Designing an antibody Fv against a Bacillaceae HPr domain-containing protein

The target, an HPr domain-containing protein from Bacillaceae, was represented by this sequence: MEKMVVFQIPSVGLSLQRIIEFVQLNTLFQSEIYLIKNKQRFNAKSITSIVSVVFTSKKEEEFIISVKGQNAEKDINKIIDFFGNNKLRIQ

The starting antibody had these heavy and light variable domains: VH: EVKLVESGGGLVQPGGSLRLSCATSGFTFEFYSMAWVRQPPGKALEWLAFIRNEYQGETTDYSASVKGRFTISRDNSQSILYLQMNTLRAEDSATYYCARSLSYYYIHDYWGQGTLVTVSA VL: QVLMTQTPLSLPVSLGDQASISCRSSQSLVSSDGYNYLEWYLQKPGQSPKLLIYKASNRYSGVPDRFSGSGSGTDFTLKISRVEAEDLGVYYCFQTLHSPRTFGGGTKLEIK

Predicted structure:
């Protein structure tokens, strides 16, 4: 039903383009996707919300990505693959 | 950077009790599930207990060998993991490790150096 | 509980050899999501265990690509393509699908 993974902002940071790509990926899922910071849930299908949260955060800061829905297992694996392939770099 | 430091090990008589602590730093403790794993001298690793992160309700799982005798708990405000060990037996003699777990895969990516517990008559 | 059987118990090698370690579980480790919930750890002498492989075949961050995991269901293999001195120690498989979670008995990789 709900699956969670810890995401850490890369030491090199996360580009606006990567943030937009992450949000666009999430909009393909029927699952609800949230970024959790300071006990607050931010809609990870909202570019404005996620850009604001990430750009006001420090490098290497940690967040929870929460995925809720019938397909949560498959959807969280796609999110992990997205960050695993781009864990690393602002392009 | 990520550090896990176990403490509270020592010599205890059979039937006794002991509380282990795992002080953590370098990560956001309340985001992570945590585990205790033990290793008797010269023997294999044995998974013992698991506690989920704050957002998963801090629910727990135990191995059959310790269920009912050991209690895992956490203090998220102090970033400390605990293992309360009651009714100790000679076969509980081991090095006890705390380990960090990623919530989804239950992988143990960081481990402490361990604390030795000796249960002897 | 799920029994995890590793073979061999001891694996003497020369540096540069390929090494292959087997792990068999008494129950399938495939979840309804299609993934195998099997991990590999290395414990070097005098050290805590370190994660190598998760979900049967995924290398953890910083793990050299000479390590590869394979297998599905009940039969799993860890291969080291060219053994180096820092690879010596005891390898454990670990299943996380069934409660309680269980380690294998270990395979000691040592110099011949």

The site spanned strands and a helix. Heavy Phe31, Tyr32 and Tyr55 covered the target's strands around Met4, Val6, Glu62 and Ile64, while heavy CDR3 and the light chain met the helix around Glu73 and Asn77. Numbering is sequential along each chain, and residues not marked heavy or light are the target's. All structures and binding outcomes here were predictions, with no experimental measurements behind them.

1. The first design combined heavy L102F with light D33E. Heavy Leu102 had no stable contact, and light Asp33 lay against the like-charged Glu73. The pair was predicted to strengthen binding greatly, and this design became the parent, the basis for further mutations. Heavy Phe102 rested on Val5 and formed a backbone hydrogen bond with Val6, while the longer light Glu33 reached Lys74 for a salt bridge. Either gain could have been responsible.

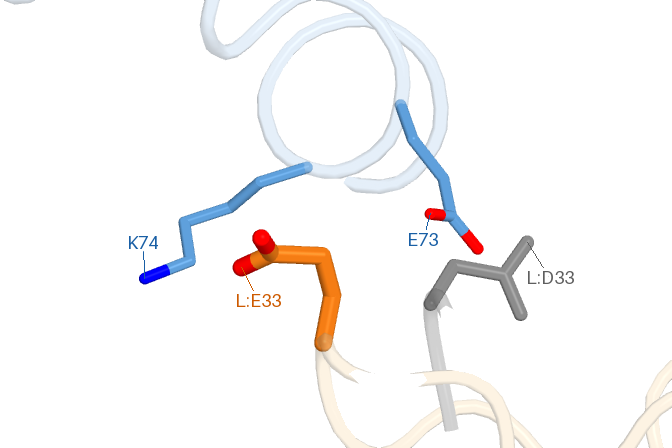
Light D33E is shown with the old side chain gray, the new one orange, and target Glu73 and Lys74 blue. These views use one predicted model apiece and draw its polar contacts as dashes; the text counts only contacts that most of the models share.

2. Light S31Y/Y37D replaced two residues that hydrogen-bonded to Glu73. The result was a far poorer predicted binder and could not be placed reliably on the target. Added bulk and a negative charge beside Glu73 were plausible causes.

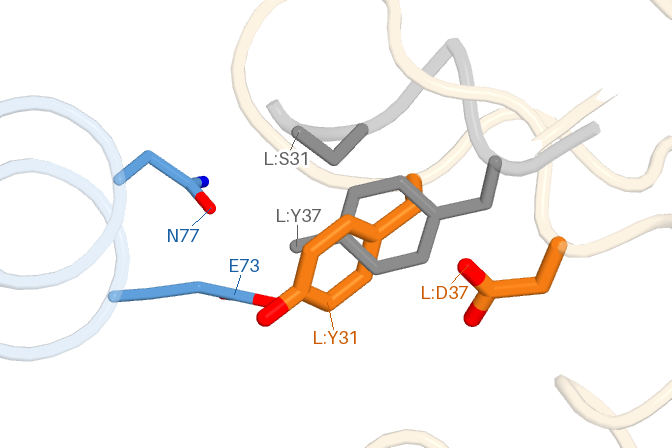
Light S31Y/Y37D is shown with target Glu73 and Asn77.

3. Heavy D109Y changed a residue with no stable contact, and light E33R changed the salt-bridge partner of Lys74. Together they were computed to be unfavorable. The tyrosine grazed Leu88, and the arginine bonded to Gln70 and Asn71 instead of Lys74. Losing the salt bridge, along with heavy CDR3's backbone bonds to Met4 and Val6, probably outweighed those gains.

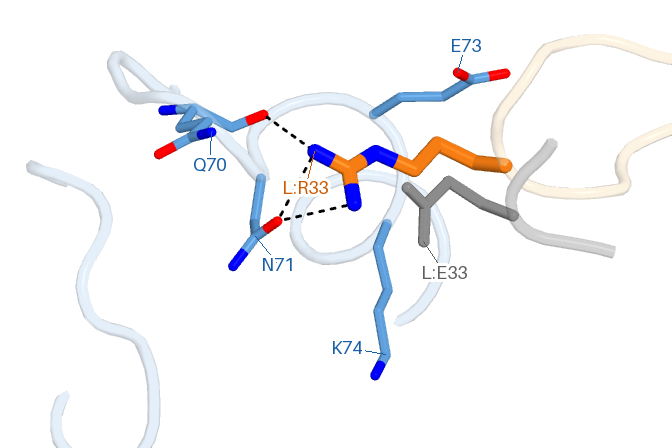
Light E33R is shown with target Gln70, Asn71, Glu73 and Lys74.

4. Next came heavy Y104F with light S31L. Heavy Tyr104 lay against Lys3 and Ile76 and bonded to the Met4 backbone; light Ser31 bonded to Glu73. The mutations were predicted to diminish binding. Phenylalanine kept the packing, but leucine only brushed Glu73, and light Lys55 lost its bond to Asn77, suggesting a cost in polar contacts.

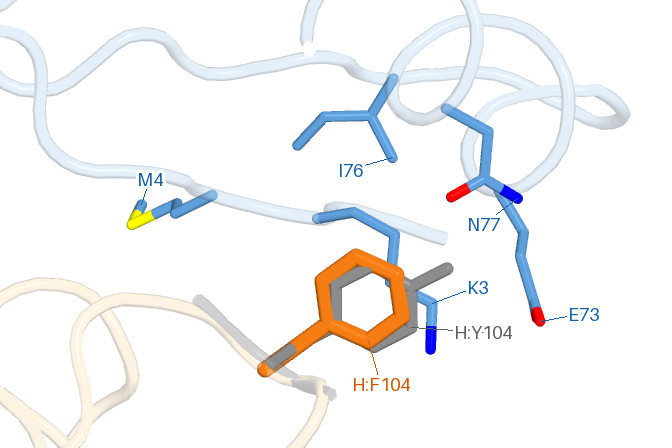
Heavy Y104F is shown with target Lys3, Met4, Glu73, Ile76 and Asn77.

5. Heavy N53S/Y104N altered an asparagine that skimmed Met4 and Ile64, plus the tyrosine on Lys3 and Ile76. This design was a poorer predicted binder than the parent. The serine made no lasting contact, and heavy Asn104 only grazed Lys3 and Met4, probably being too small to replace a ring.

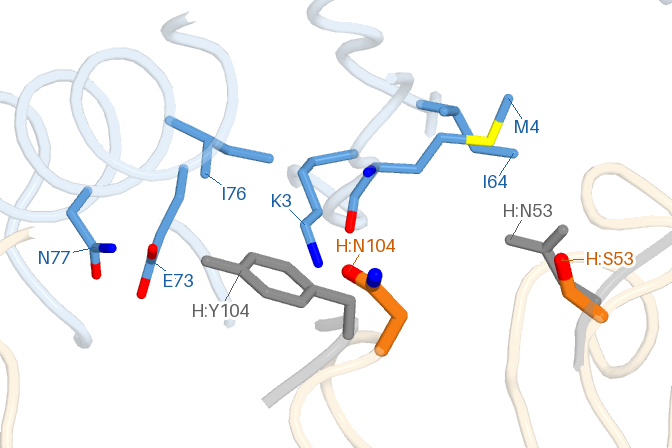
Heavy N53S/Y104N is shown with target residues including Lys3, Met4, Ile64 and Ile76.

6. In heavy Q56L/I107A, the glutamine had rested on Met4 and the isoleucine had no stable contact. The pair was predicted to boost binding and was carried forward. Leucine stayed on Met4, plausibly a better match for that nonpolar side chain, and alanine stayed off the target. Heavy Tyr104 also gained packing against Glu73 and Asn77, though neither mutation could be credited alone.

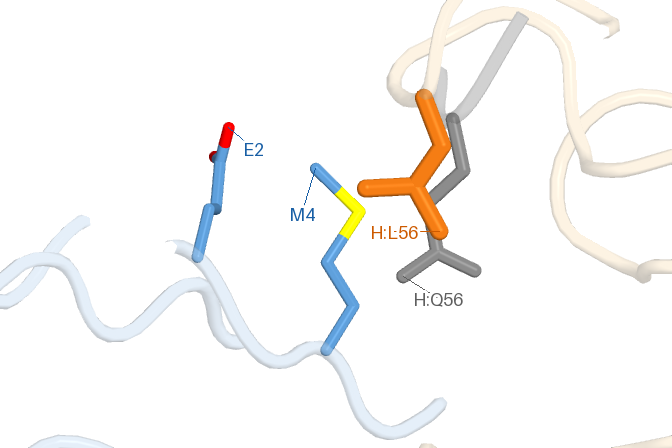
Heavy Q56L is shown with target Glu2 and Met4.

7. Heavy R100Y/F102D replaced an arginine without lasting contacts and a phenylalanine that, in this parent, only brushed Val5 and Val6. The combination was computed to be unfavorable. The tyrosine found no partner, the aspartate grazed Val5 and Gln91, and heavy Tyr104 lost its Met4 backbone bond. A charge may have been ill suited beside the valines.

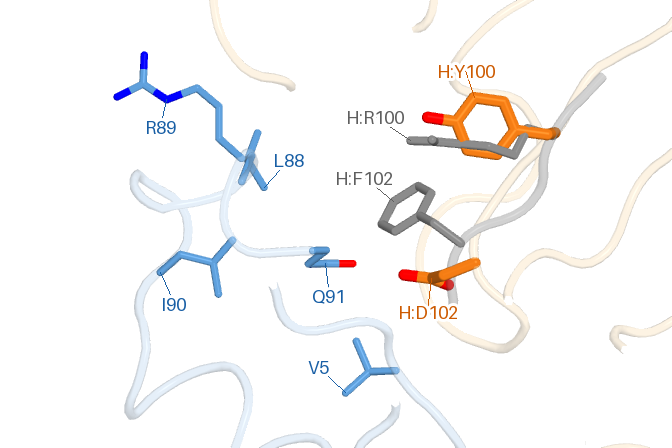
Heavy R100Y/F102D is shown with target Val5, Leu88, Arg89, Ile90 and Gln91.

8. Heavy F102H changed the same phenylalanine, and light Y37W changed a tyrosine that touched and hydrogen-bonded to Glu73. Binding was predicted to weaken sharply. Histidine packed against Val5 and tryptophan against Glu73, but the tyrosine's bond was gone, as was heavy Tyr32's packing on Glu62. These losses apparently mattered more than new light-chain bonds to the helix.

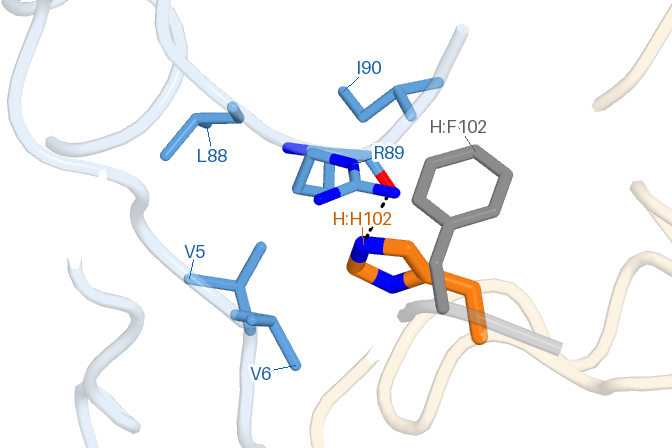
Heavy F102H is shown with target Val5, Val6, Leu88, Arg89 and Ile90.

9. Heavy F31N came with light S61K. The phenylalanine had covered Val6, Glu62, Phe63 and Ile64, whereas the serine had no stable contact. A poorer predicted binder resulted. Heavy Asn31 kept only Ile64 and the lysine engaged nothing, so loss of the broad aromatic surface was the likelier cause.

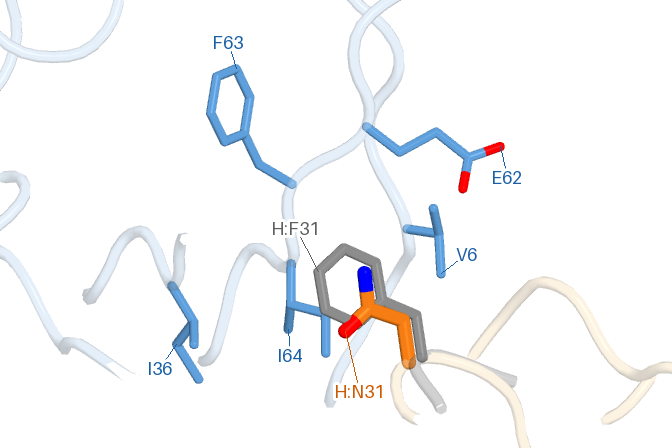
Heavy F31N is shown with target Val6, Ile36, Glu62, Phe63 and Ile64.

10. Heavy F27Y/Y105T changed a phenylalanine that skimmed Glu62 and a tyrosine with no lasting contact in the parent. Predicted binding was essentially unchanged, and the parent was retained. Heavy Tyr27 still skimmed Glu62 and heavy Thr105 stayed clear, consistent with both being peripheral.

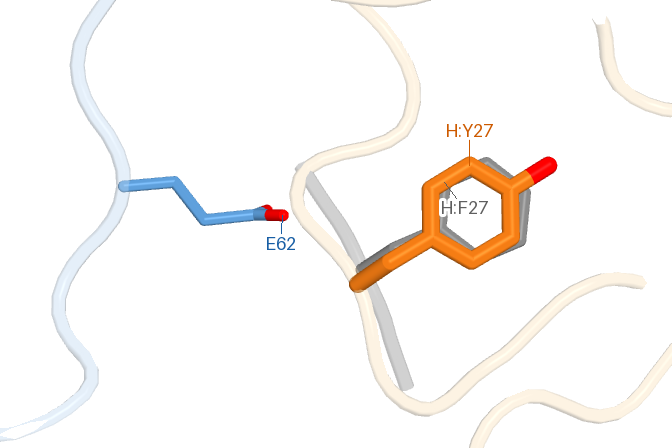
Heavy F27Y is shown with target Glu62.

11. With heavy R100K/S103I, the noncontacting arginine changed alongside a serine nestled against Val5. This was computed to be strongly unfavorable. Lysine made no stable contact, isoleucine only brushed Val5 and Ile80, and heavy Tyr104 lost its packing on Glu73 and Asn77. The branched side chain may have displaced the loop.

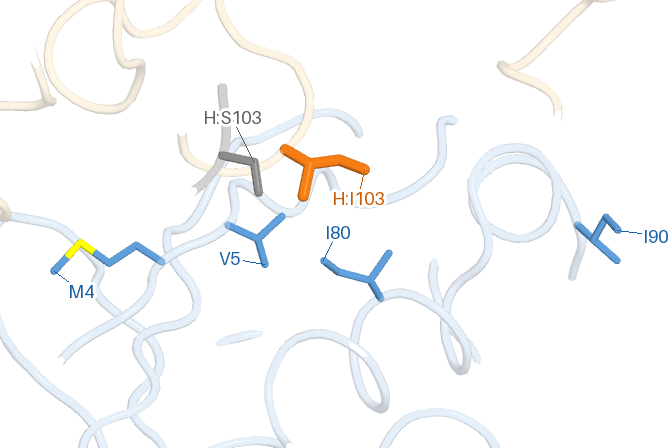
Heavy S103I is shown with target Met4, Val5, Ile80 and Ile90.

12. Heavy Y32F and light S31I replaced residues hydrogen-bonded to Glu62 and Glu73, respectively. They were predicted to diminish binding greatly. Phenylalanine preserved the packing on Val6 and Glu62, and isoleucine grazed Glu73, but both bonds disappeared and light Glu33 lost helix contacts. One or both hydroxyls probably mattered.

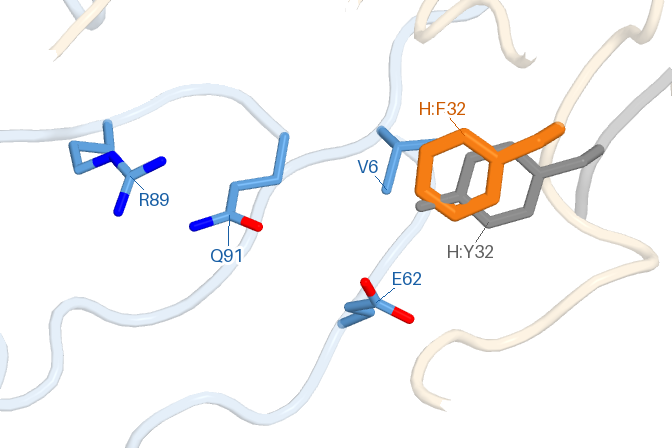
Heavy Y32F is shown with target Val6, Glu62, Arg89 and Gln91.

13. Heavy Y105T returned, now with light Y35P. The heavy tyrosine had no stable contact, while the light one lay across Glu73, Lys74 and Asn77. This design was a much poorer predicted binder. Proline retained only Asn77, and since the threonine had been tolerated in design 10, proline was the likely cause, through lost packing or an altered loop.

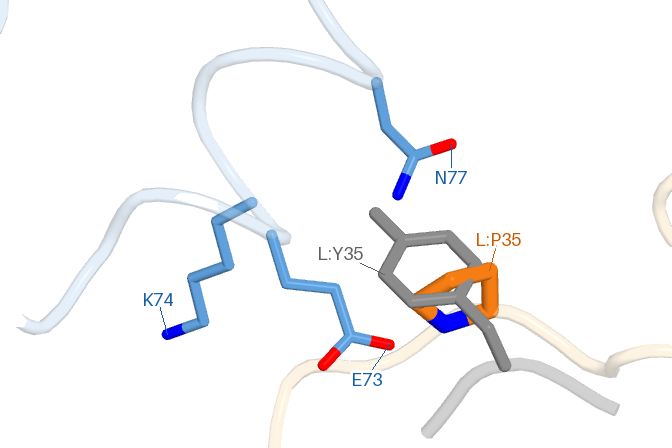
Light Y35P is shown with target Glu73, Lys74 and Asn77.

14. Heavy Y105D and light L97Y changed two residues without lasting target contacts. The pair was computed to be favorable and gave the new parent. Neither new side chain engaged the target. Heavy Thr28 gained packing on Glu62 and light Glu33 no longer held its charge close to Glu73, but other packing was lost, so the contacts offered no clear explanation.

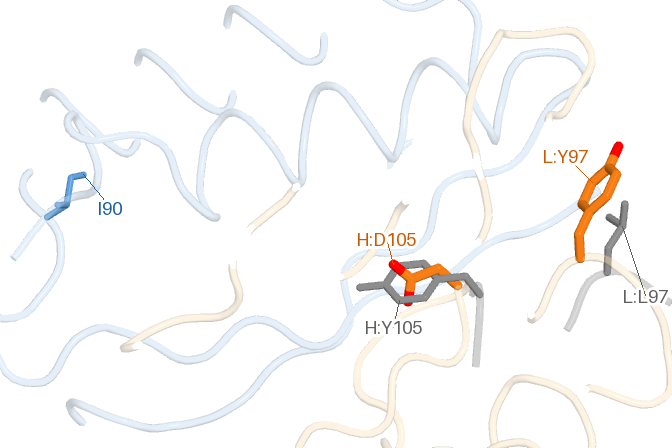
Heavy Y105D and light L97Y are shown with target Ile90.

15. Heavy F102Y was paired with the reversion light E33D. The phenylalanine had a backbone bond to Val6, and the glutamate rested on Glu73. The mutations were predicted to weaken binding greatly. Aspartate touched Lys74, but the tyrosine lost hold of the target, and heavy Tyr104 lost Met4 and Ile76. Disrupted backbone pairing with the strand was a likely reason.

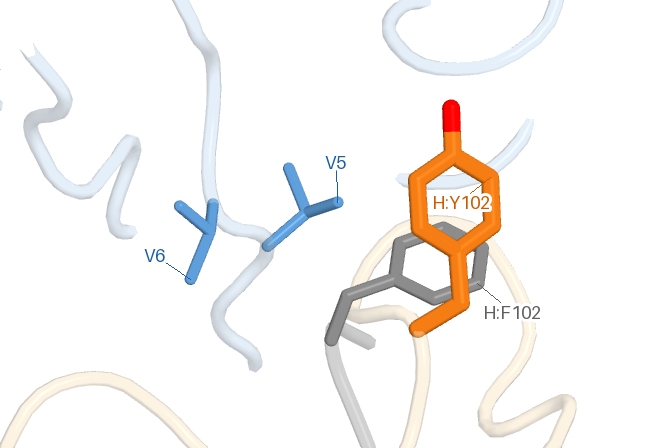
Heavy F102Y is shown with target Val5 and Val6.

16. Heavy Y55K and light Y35N replaced two tyrosines, the first against Met4, Ile36, Lys39 and Ile64, the second against Glu73 and Asn77. The design was computed to be highly unfavorable, and no dependable bound arrangement emerged. Removing both rings and putting a positive charge near Lys39 could have explained this.

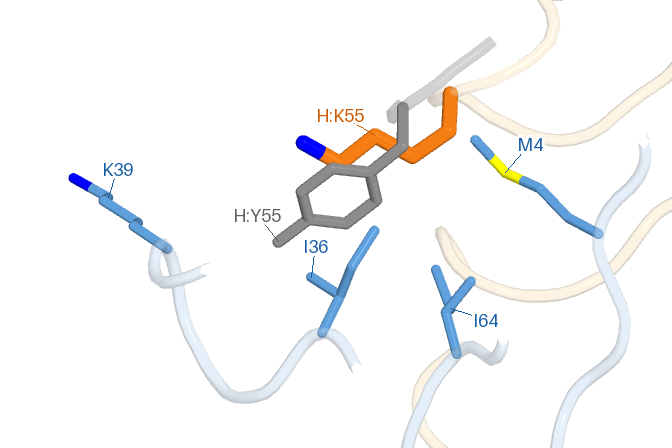
Heavy Y55K is shown with target Met4, Ile36, Lys39 and Ile64.

17. Heavy Y32I changed the tyrosine on Val6 and Glu62, and light K55N changed a lysine bonded to Asn77. Predicted binding diminished steeply. Isoleucine merely brushed Val6, asparagine made no stable contact, and heavy Phe102 lost its Val6 backbone bond. The shorter side chains presumably could not reach the old partners.

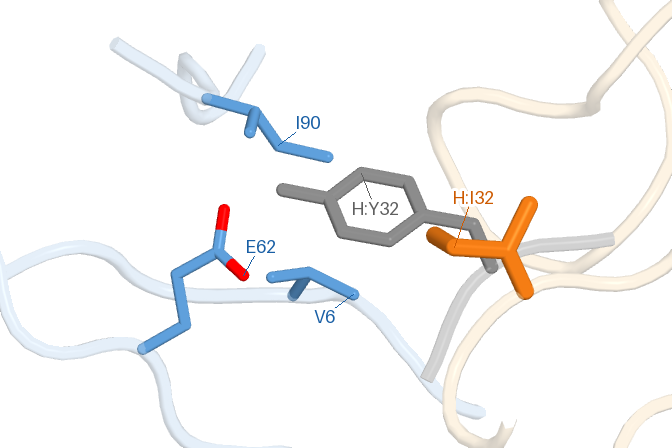
Heavy Y32I is shown with target Val6, Glu62 and Ile90.

18. Heavy Y104D accompanied light Y35T. The heavy tyrosine had lain against Lys3, Ile76, Asn77 and Ile80, and the light one against Glu73 and Asn77. This was a far poorer predicted binder. Aspartate kept Lys3 and the Met4 backbone bond, and threonine bonded to Asn77, but these apparently could not replace aromatic packing on the helix.

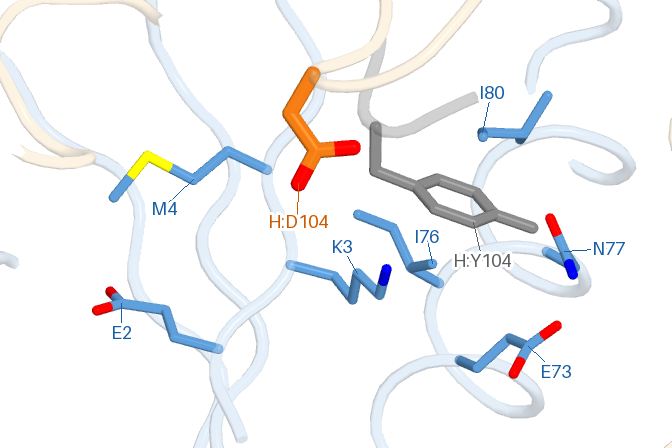
Heavy Y104D is shown with target residues including Lys3, Met4, Ile76, Asn77 and Ile80.

Design 14 was the best overall, a far better predicted binder than the start, with a confidently modelled interface. It carried heavy Q56L/L102F/Y105D/I107A and light D33E/L97Y.

Its sequence was: VH: EVKLVESGGGLVQPGGSLRLSCATSGFTFEFYSMAWVRQPPGKALEWLAFIRNEYLGETTDYSASVKGRFTISRDNSQSILYLQMNTLRAEDSATYYCARSFSYDYAHDYWGQGTLVTVSA VL: QVLMTQTPLSLPVSLGDQASISCRSSQSLVSSEGYNYLEWYLQKPGQSPKLLIYKASNRYSGVPDRFSGSGSGTDFTLKISRVEAEDLGVYYCFQTYHSPRTFGGGTKLEIK

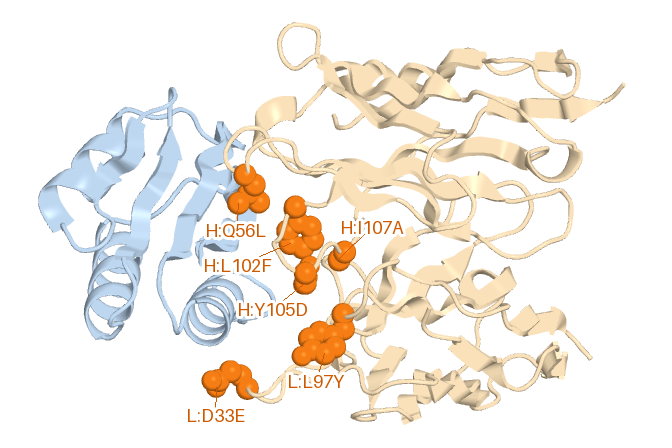
The final complex is shown with the target pale blue, the binder pale orange, and side chains that differ from the start as orange spheres.

So what did this target want? Because mutations came in pairs, preferences at single positions remained inferences. On the strands, the predictions favored aromatic rings at heavy 31 and 55, a tyrosine at heavy 32 to bond with Glu62, and leucine at heavy 56 against Met4. In heavy CDR3 they favored Phe102, a small Ser103 and Tyr104, which together paired with the backbone of Met4 and Val6 and set a ring against Ile76 and Ile80.

On the helix, they favored hydroxyls at light 31 and 37 for Glu73, a tyrosine at light 35, and a lysine at light 55 reaching Asn77. Designs with glutamate at light 33 fared best, although its Lys74 salt bridge did not persist in the final model. Heavy 27 and 105 tolerated change. The predictions argued against shrinking the contacting aromatics, stripping the hydroxyls that met the target's glutamates, putting charges on the nonpolar strand patch, and disturbing heavy CDR3's backbone pairing.